The target is a bacterial DinB-like domain-containing protein.

Target sequence: MTNPYLIPALEASPQTIERIVMAIDPSDWDRVTDEDRFSFREAVAHMADWEPIMRGRIELALREPGATITPLDEEARAVEMNYAESDPVEEAQKFSDERRITVDLVKSIEDFTVGVNHPQIGELTVGDLCMILVGHDSYHVEHFSQYLVDSRTDERG

Starting nanobody, numbered sequentially along the chain: EVQLVESGGGLVQAGGSLRLSCAASGSSISGYVLGWYRQAPGKQRVVVASIGSDGSTDYSNSVKGRFTISRDNAKNTVYLQMNSLKPEDTAVYYCWLLRDFEPFYWGQGTQVTVSS

Structure prediction before any mutation:
């Protein structure tokens, strides 16, 4: 059963992130609000980089149901793709472009119950993967919102 | 560097109990999903249990009612209480941490052997 908010939720995230990127002073992009999370710059790049990766898992589930995916090391990926030197304005646009492709794919899906096998998590259906995208978007929007609050208290002067 | 170290395994008779621990270092477990999987030699990995940052839990059908996952964020540790153990629970148990999209683990696991 398709949640009627799935497509609206997926479509809303790029606009939200673009607005946040424009609201945060560039001098704050490399500040770390939580030692266990990326900086703002890195997190925007992370979202852009992982959209086609996660879309690829949905595609694999549709093409080869039950296939086992190969997990990636997220910290190694961040270094390899040089998130620390990325431009959040460009990465937000890339995320938007990639999400548009994902939304088109999701709209075409007839069977959300097929899936892939993650060696450590277990079976992930297409429905699960879609909800992971929605939840992950919200996880990062929460993170980014910390910059909006701190920025207002620091930069009013 | 993040590390996860499993302990508490051992040899136990069927019907017995063990408590596994997973101590994290290099990163706080607060805010993350953690879990356990197990693997017997020559067999595929089997999902066991997970626990969310809000304390919500999920279990595979084969362990529901017998195993309990818990977390102690102050000690940076996750536990797996295993009761009513069966020979089919015999495996190396690994904990994992879901950082973002991918779980990862660094440990060697802890061996659990259940004799009939």
């Amino acid at each position: 059963m398709t949640n009627p908010y799935l497509i609206p939720a997926l479509e809303a995230s790029p606009q939200t992130i673009e607005r946040i990127v424009m609201a945060i002073d560039p001098s704050d992009w490399d500040r770390v609000t939580d030692e266990d999370r990326f900086s703002f710059r890195e997190a925007v790049a992370h979202m852009a980089d992982w959209e086609p990766i996660m879309r690829g898992r949905i595609e694999l589930a549709l093409r080869e149901p039950g296939a086992t995916i190969t997990p990636l090391d997220e910290e190694a990926r961040a270094v390899e793709m040089n998130y620390a030197e990325s431009d959040p304005v460009e990465e937000a646009q890339k995320f938007s472009d990639e999400r548009r492709i994902t939304v088109d794919l999701v709209k075409s899906i007839e069977d959300f119950t097929v899936g892939v096998n993650h060696p450590q998590i277990g079976e992930l259906t297409v429905g699960d993967l879609c909800m992971i995208l929605v939840g992950h978007d919200s996880y990062h929007v929460e993170h980014f919102s910390q910059y909006l609050v701190d920025s207002r208290t620091d930069e009013r002067g | 560097e993040v590390q996860l170290v499993e302990s508490g395994g051992g040899l136990v008779q069927a019907g017995g109990s063990l408590r596994l621990s997973c101590a994290a270092s290099g990163s706080s477990i607060s805010g993350y999903v953690l879990g356990w999987y197990r693997q017997a030699p020559g067999k595929q990995r089997v999902v066991v249990a997970s626990i969310g940052s809000d304390g919500s839990t999920d279990y595979s059908n084969s362990v529901k009612g017998r195993f309990t996952i818990s977390r102690d964020n102050a000690k940076n540790t996750v536990y797996l209480q295993m009761n009513s153990l069966k020979p089919e629970d015999t495996a190396v148990y690994y904990c994992w941490l879901l950082r973002d999209f991918e779980p990862f683990y660094w440990g060697q696991g802890t061996q659990v052997t259940v004799s009939s």

All structures and binding effects here are computed, and none is measured.

## Candidate 1: P103R

The binder's Pro103, in CDR3, rests against target His118, Gln120 and Ile121. Carrying P103R, the binder is predicted to bind much better than the starting design, and it becomes the template.

Arginine reaches a different, acidic patch, forming a salt bridge with target Glu75 and a hydrogen bond to the Asp36 backbone. Binder Phe104 now occupies the surface proline left, so the gain may reflect both charge pairing and a rearranged loop.

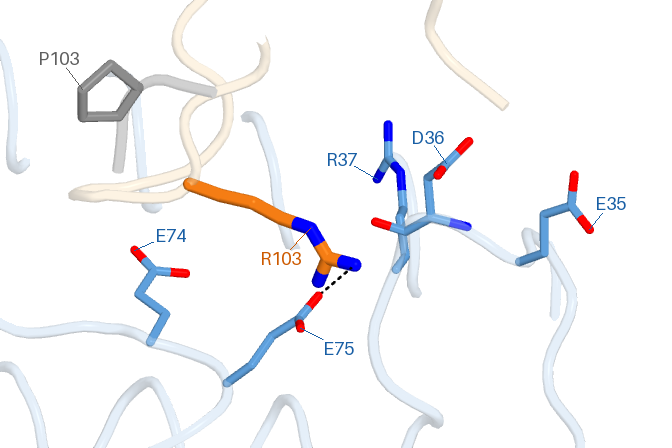
P103R near target Asp36 and Glu75, with the old binder laid onto the new pose (old side chain gray, new orange, target residues blue). Throughout, dashed lines are the polar contacts of just the one model drawn; the text counts only contacts that most of the models share.

## Candidate 2: F104L

Binder Phe104 lies against target His118, Gln120 and Ile121. The computed verdict on F104L is strongly destabilizing for binding. No reliable pose emerges. Leucine is hydrophobic too, but may lack the broad face needed to cover this patch.

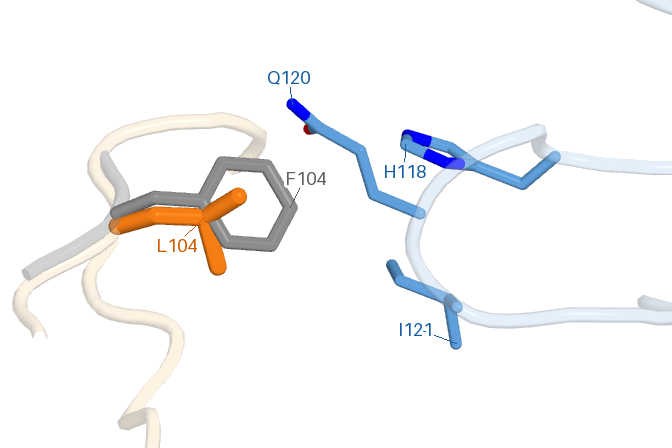
F104L with target His118, Gln120 and Ile121.

## Candidate 3: S50Y

In CDR2, binder Ser50 hydrogen-bonds to the backbone of target Ile121. Per the model, S50Y probably lowers affinity sharply. Tyrosine touches Ile121 but loses the hydrogen bond, and binder Trp96 parts from target Gln120 and Ile121. The ring seems too bulky here.

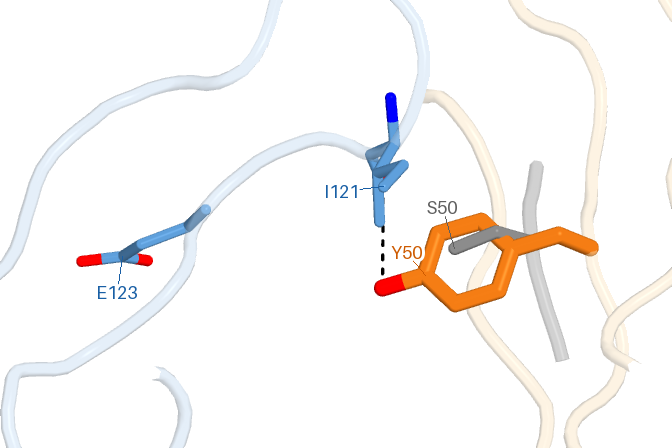
S50Y with target Ile121 and Glu123.

## Candidate 4: F104Y

This change adds a hydroxyl to binder Phe104, the ring covering target His118, Gln120 and Ile121. With F104Y, the binder is predicted to bind far worse than the template. The model finds no convincing placement. Aromaticity alone appears insufficient, perhaps because the hydroxyl lacks room or a partner.

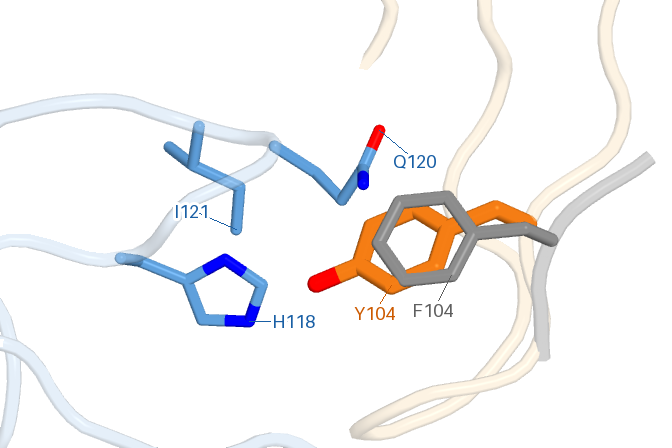
F104Y beside target His118, Gln120 and Ile121.

## Candidate 5: R103N

Binder Arg103 pairs with target Glu75 and bonds to the Asp36 backbone. The predicted verdict on R103N is destabilizing. Asparagine only grazes target Asp36, Glu74 and Glu75, suggesting that this patch rewards arginine's reach and charge over mere polarity.

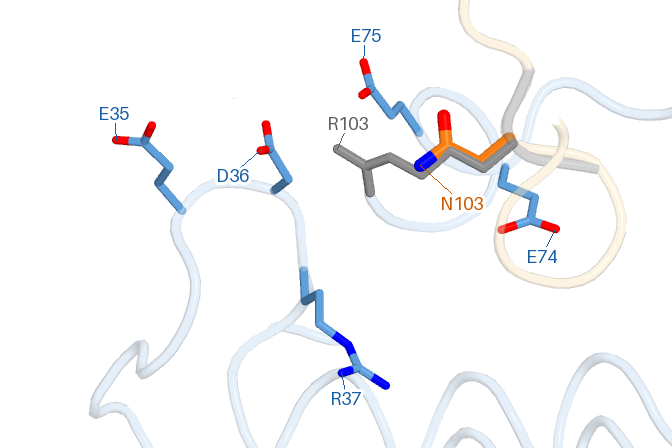
R103N with target Asp36, Glu74 and Glu75.

## Candidate 6: D100H

Binder Asp100 hydrogen-bonds to target His46, His136 and His140, despite lying near the like-charged Glu74. According to the model, D100H probably weakens binding severely. The pose becomes uncertain. A compact carboxylate can accept hydrogen bonds from clustered histidines, an arrangement a larger imidazole presumably cannot reproduce.

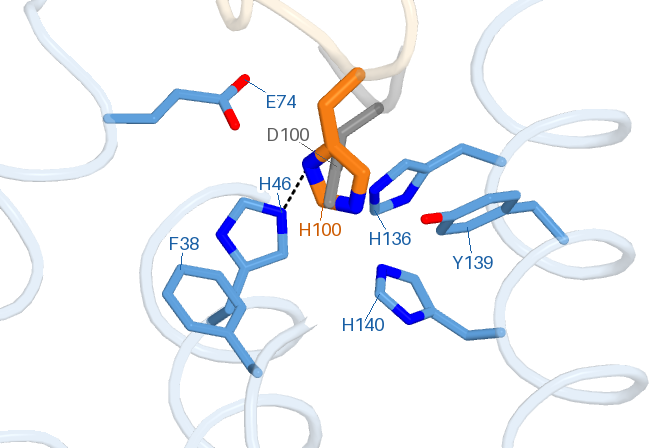
D100H among target His46, Glu74, His136 and His140.

## Candidate 7: D58G

Binder Asp58, in CDR2, hydrogen-bonds to the backbone of target Glu123. Carrying D58G, the binder is expected to bind like the template, which is kept. Glycine makes no lasting contact, while binder Tyr37 picks up target Gln120. The lost bond may be worth little, or be offset by removing an acid from acidic surroundings.

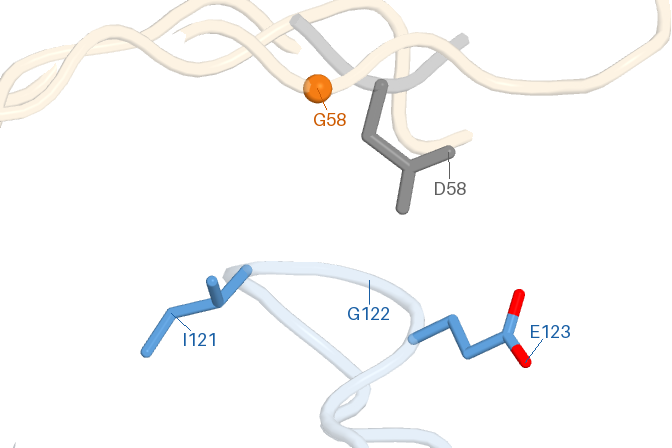
D58G alongside target Ile121, Gly122 and Glu123.

## Candidate 8: F104M

Methionine replaces binder Phe104 over target His118, Gln120 and Ile121. The modelled verdict on F104M is strongly destabilizing. No dependable pose results. Taken with leucine and tyrosine, this suggests a site that needs a flat, wholly nonpolar ring.

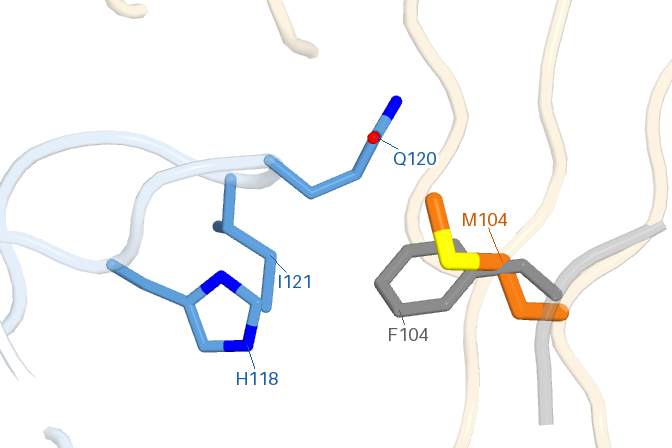
F104M laid onto the earlier design's pose, with target His118, Gln120 and Ile121.

## Candidate 9: R99Q

Binder Arg99 forms a salt bridge with target Asp34, close to the target's positive Arg37. Per the model, R99Q probably lowers affinity. Glutamine settles against target Tyr139, while binder Trp96 loses target Gln120 and binder Arg103 packs less against Glu75. These secondary losses may matter alongside the missing salt bridge.

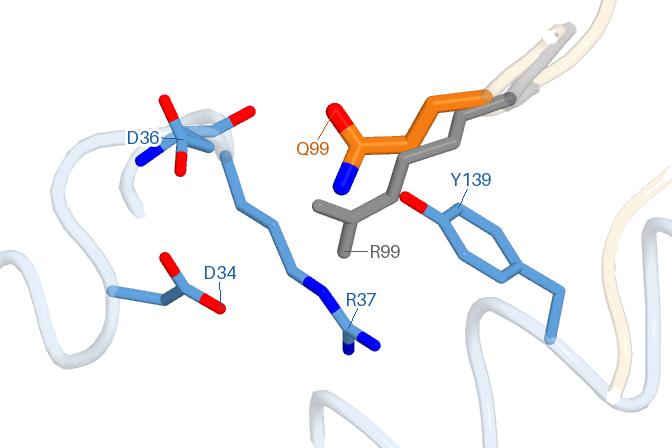
R99Q with target Asp34, Arg37 and Tyr139.

## Candidate 10: W96T

At the base of CDR3, binder Trp96 leans on target Gln120 and Ile121. With W96T, predicted binding is far worse than the template's. Threonine makes no steady contact, and binder Val47 also loses target Gln120. New backbone hydrogen bonds elsewhere apparently cannot replace the large ring's packing.

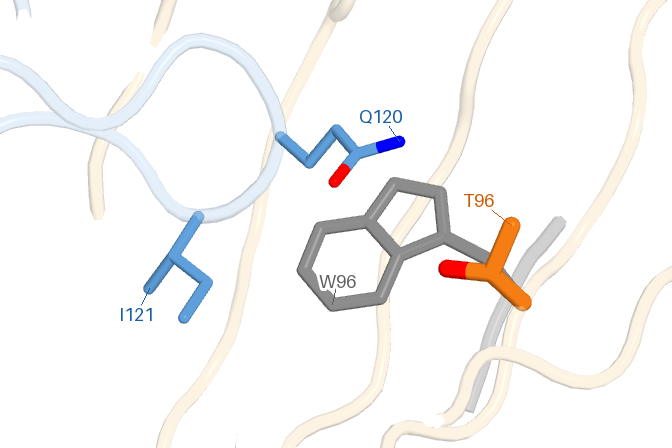
W96T with target Gln120 and Ile121.

## Candidate 11: D58K

D58K reverses the charge of binder Asp58, which bonds to the backbone of target Glu123. The computed verdict is stabilizing, and this candidate becomes the template. Lysine forms a salt bridge with target Asp128. Since glycine was neutral, the benefit likely comes from the new pairing more than from removing aspartate.

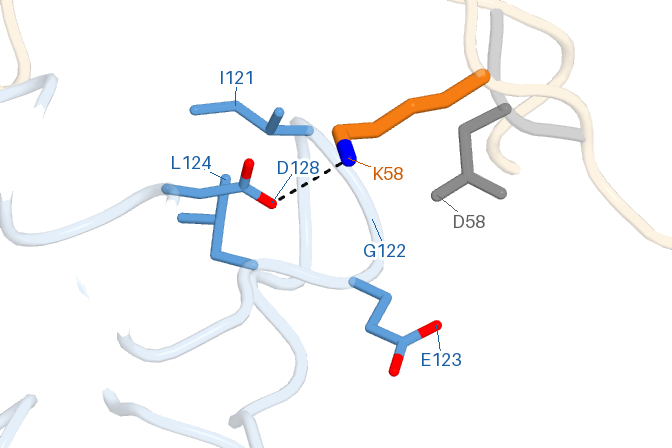
D58K with target Glu123 and Asp128.

## Candidate 12: L98D

Binder Leu98 only brushes target Ile121. The model indicates that L98D probably lowers affinity greatly. No trustworthy pose is found, and so light a contact does not explain the loss. Leucine may support the shape of CDR3, or aspartate may be costly to bury.

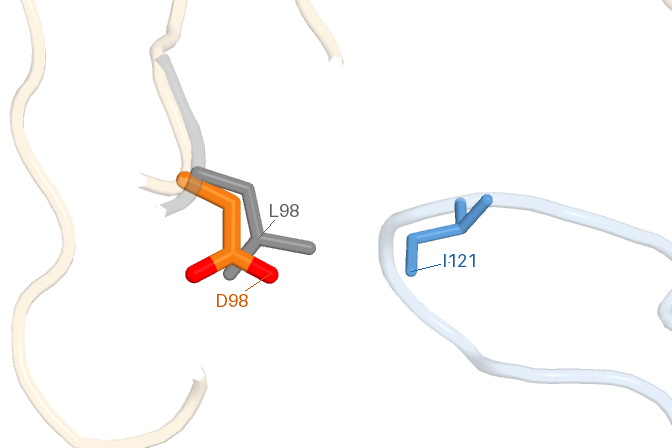
L98D laid onto the earlier design's pose, near target Ile121.

## Candidate 13: G52F

Binder Gly52, in CDR2, has no persistent target contact. Carrying G52F, the binder is predicted to bind better than the template and takes its place. The ring meets target Ile121 and Leu124, and binder Ser50 regains its hydrogen bond to the Ile121 backbone. Phenylalanine plausibly covers hydrophobic surface that glycine left unused.

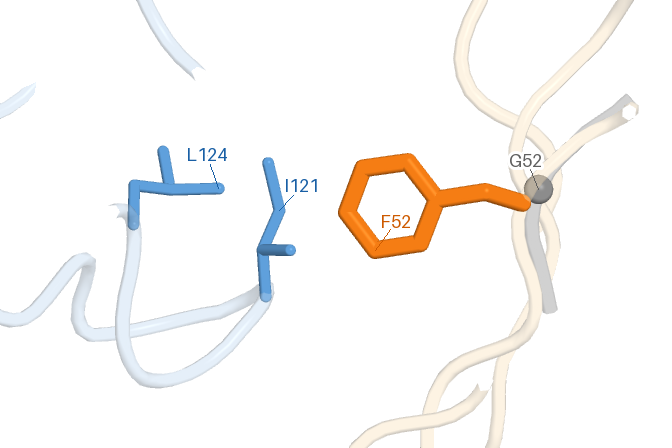
G52F with target Ile121 and Leu124.

## Candidate 14: Y32D

In CDR1, binder Tyr32 sits against target Tyr139. The predicted verdict on Y32D is strongly destabilizing. Aspartate holds no contact, and binder Arg99 loses its salt bridge to target Asp34. Beyond removing aromatic packing, the new charge may draw that arginine away.

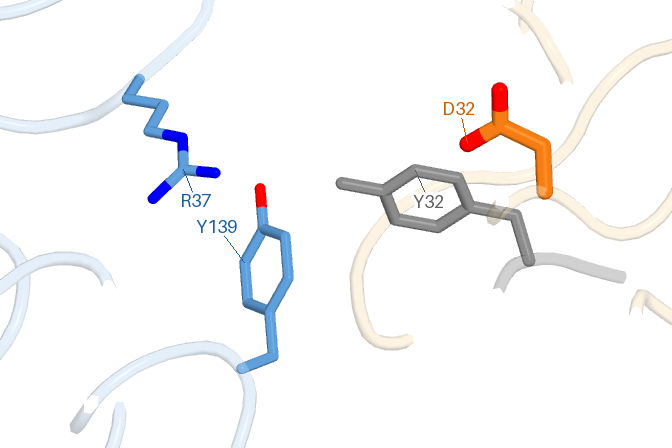
Y32D with target Arg37 and Tyr139.

## Candidate 15: R99H

Histidine replaces binder Arg99, the salt-bridge partner of target Asp34. Per the model, R99H probably leaves affinity about unchanged, and arginine stays.

Histidine only skims target Asp36, Glu74 and Tyr139, but binder Arg103 and Tyr105 gain contacts with Asp36. These may compensate in a way not seen with glutamine on the earlier template, so the salt bridge appears dispensable.

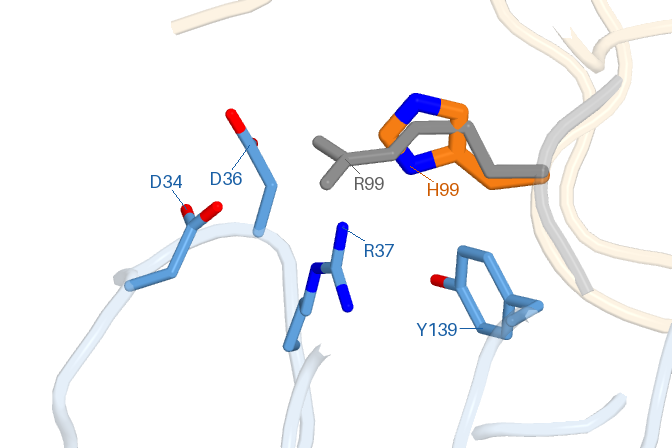
R99H with target Asp34, Asp36 and Tyr139.

## Candidate 16: Y32A

This change removes the ring of binder Tyr32, which contacts target Tyr139. With Y32A, the binder is expected to bind worse than the template. Alanine makes no steady contact, and binder Glu102 loses packing against target Glu74, as it did with Y32D. The ring therefore seems useful in itself, with aspartate's charge adding a further penalty.

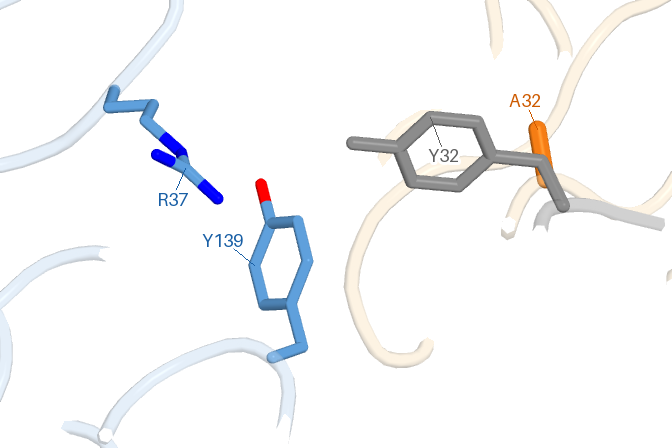
Y32A with target Arg37 and Tyr139.

## Candidate 17: Y105H

Binder Tyr105 touches target Asp36 and hydrogen-bonds to its backbone. The computed verdict on Y105H is neutral, and tyrosine stays. Histidine keeps the packing without the hydrogen bond, while binder Arg99 gains a salt bridge to target Asp36, possibly balancing the loss.

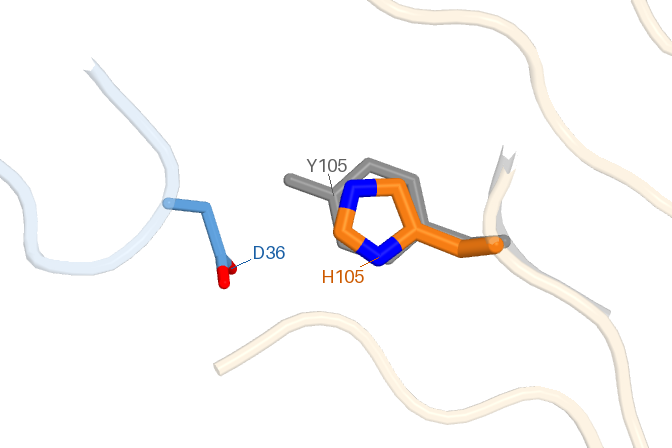
Y105H beside target Asp36.

## Final design

The best design carries G52F+D58K+P103R. It is predicted to bind far better than the start, with a confidently modelled interface.

Final sequence: EVQLVESGGGLVQAGGSLRLSCAASGSSISGYVLGWYRQAPGKQRVVVASIFSDGSTKYSNSVKGRFTISRDNAKNTVYLQMNSLKPEDTAVYYCWLLRDFERFYWGQGTQVTVSS

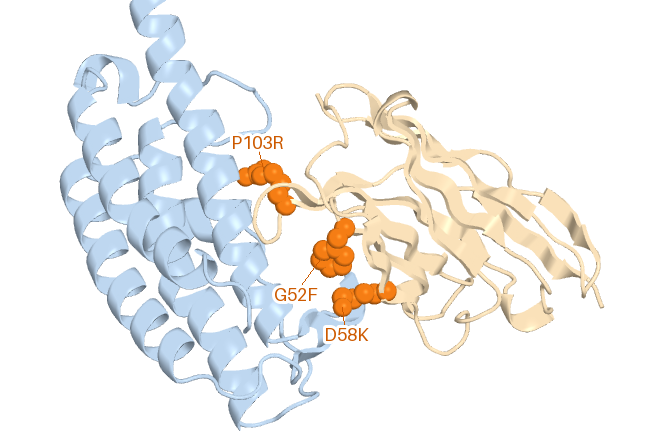
The final complex, with the target pale blue, the binder pale orange and the changed side chains as orange spheres.

## What the target wants

The predictions favor an interface centred on CDR3. Binder Asp100 suits the target's cluster of His46, His136 and His140. Binder Phe101 packs among target Trp50, Met54, Ile132 and Leu133, and binder Glu102 pairs with target Arg57, although neither position was varied.

Around target His118 to Leu124, the model prefers aromatic packing from binder Phe52, Trp96 and Phe104, with a small serine at 50. Binder Tyr32 supplies another ring against target Tyr139. Long, positive side chains at binder positions 58 and 103 are favored for reaching target Asp128 and Glu75. Binder positions 99 and 105 tolerate histidine, though glutamine at 99 is disfavored.

On the binder, the predictions argue against replacing Phe104 even conservatively, swapping Asp100 for histidine, shrinking Trp96 or Tyr32, crowding position 50, or placing aspartate at 32 or 98.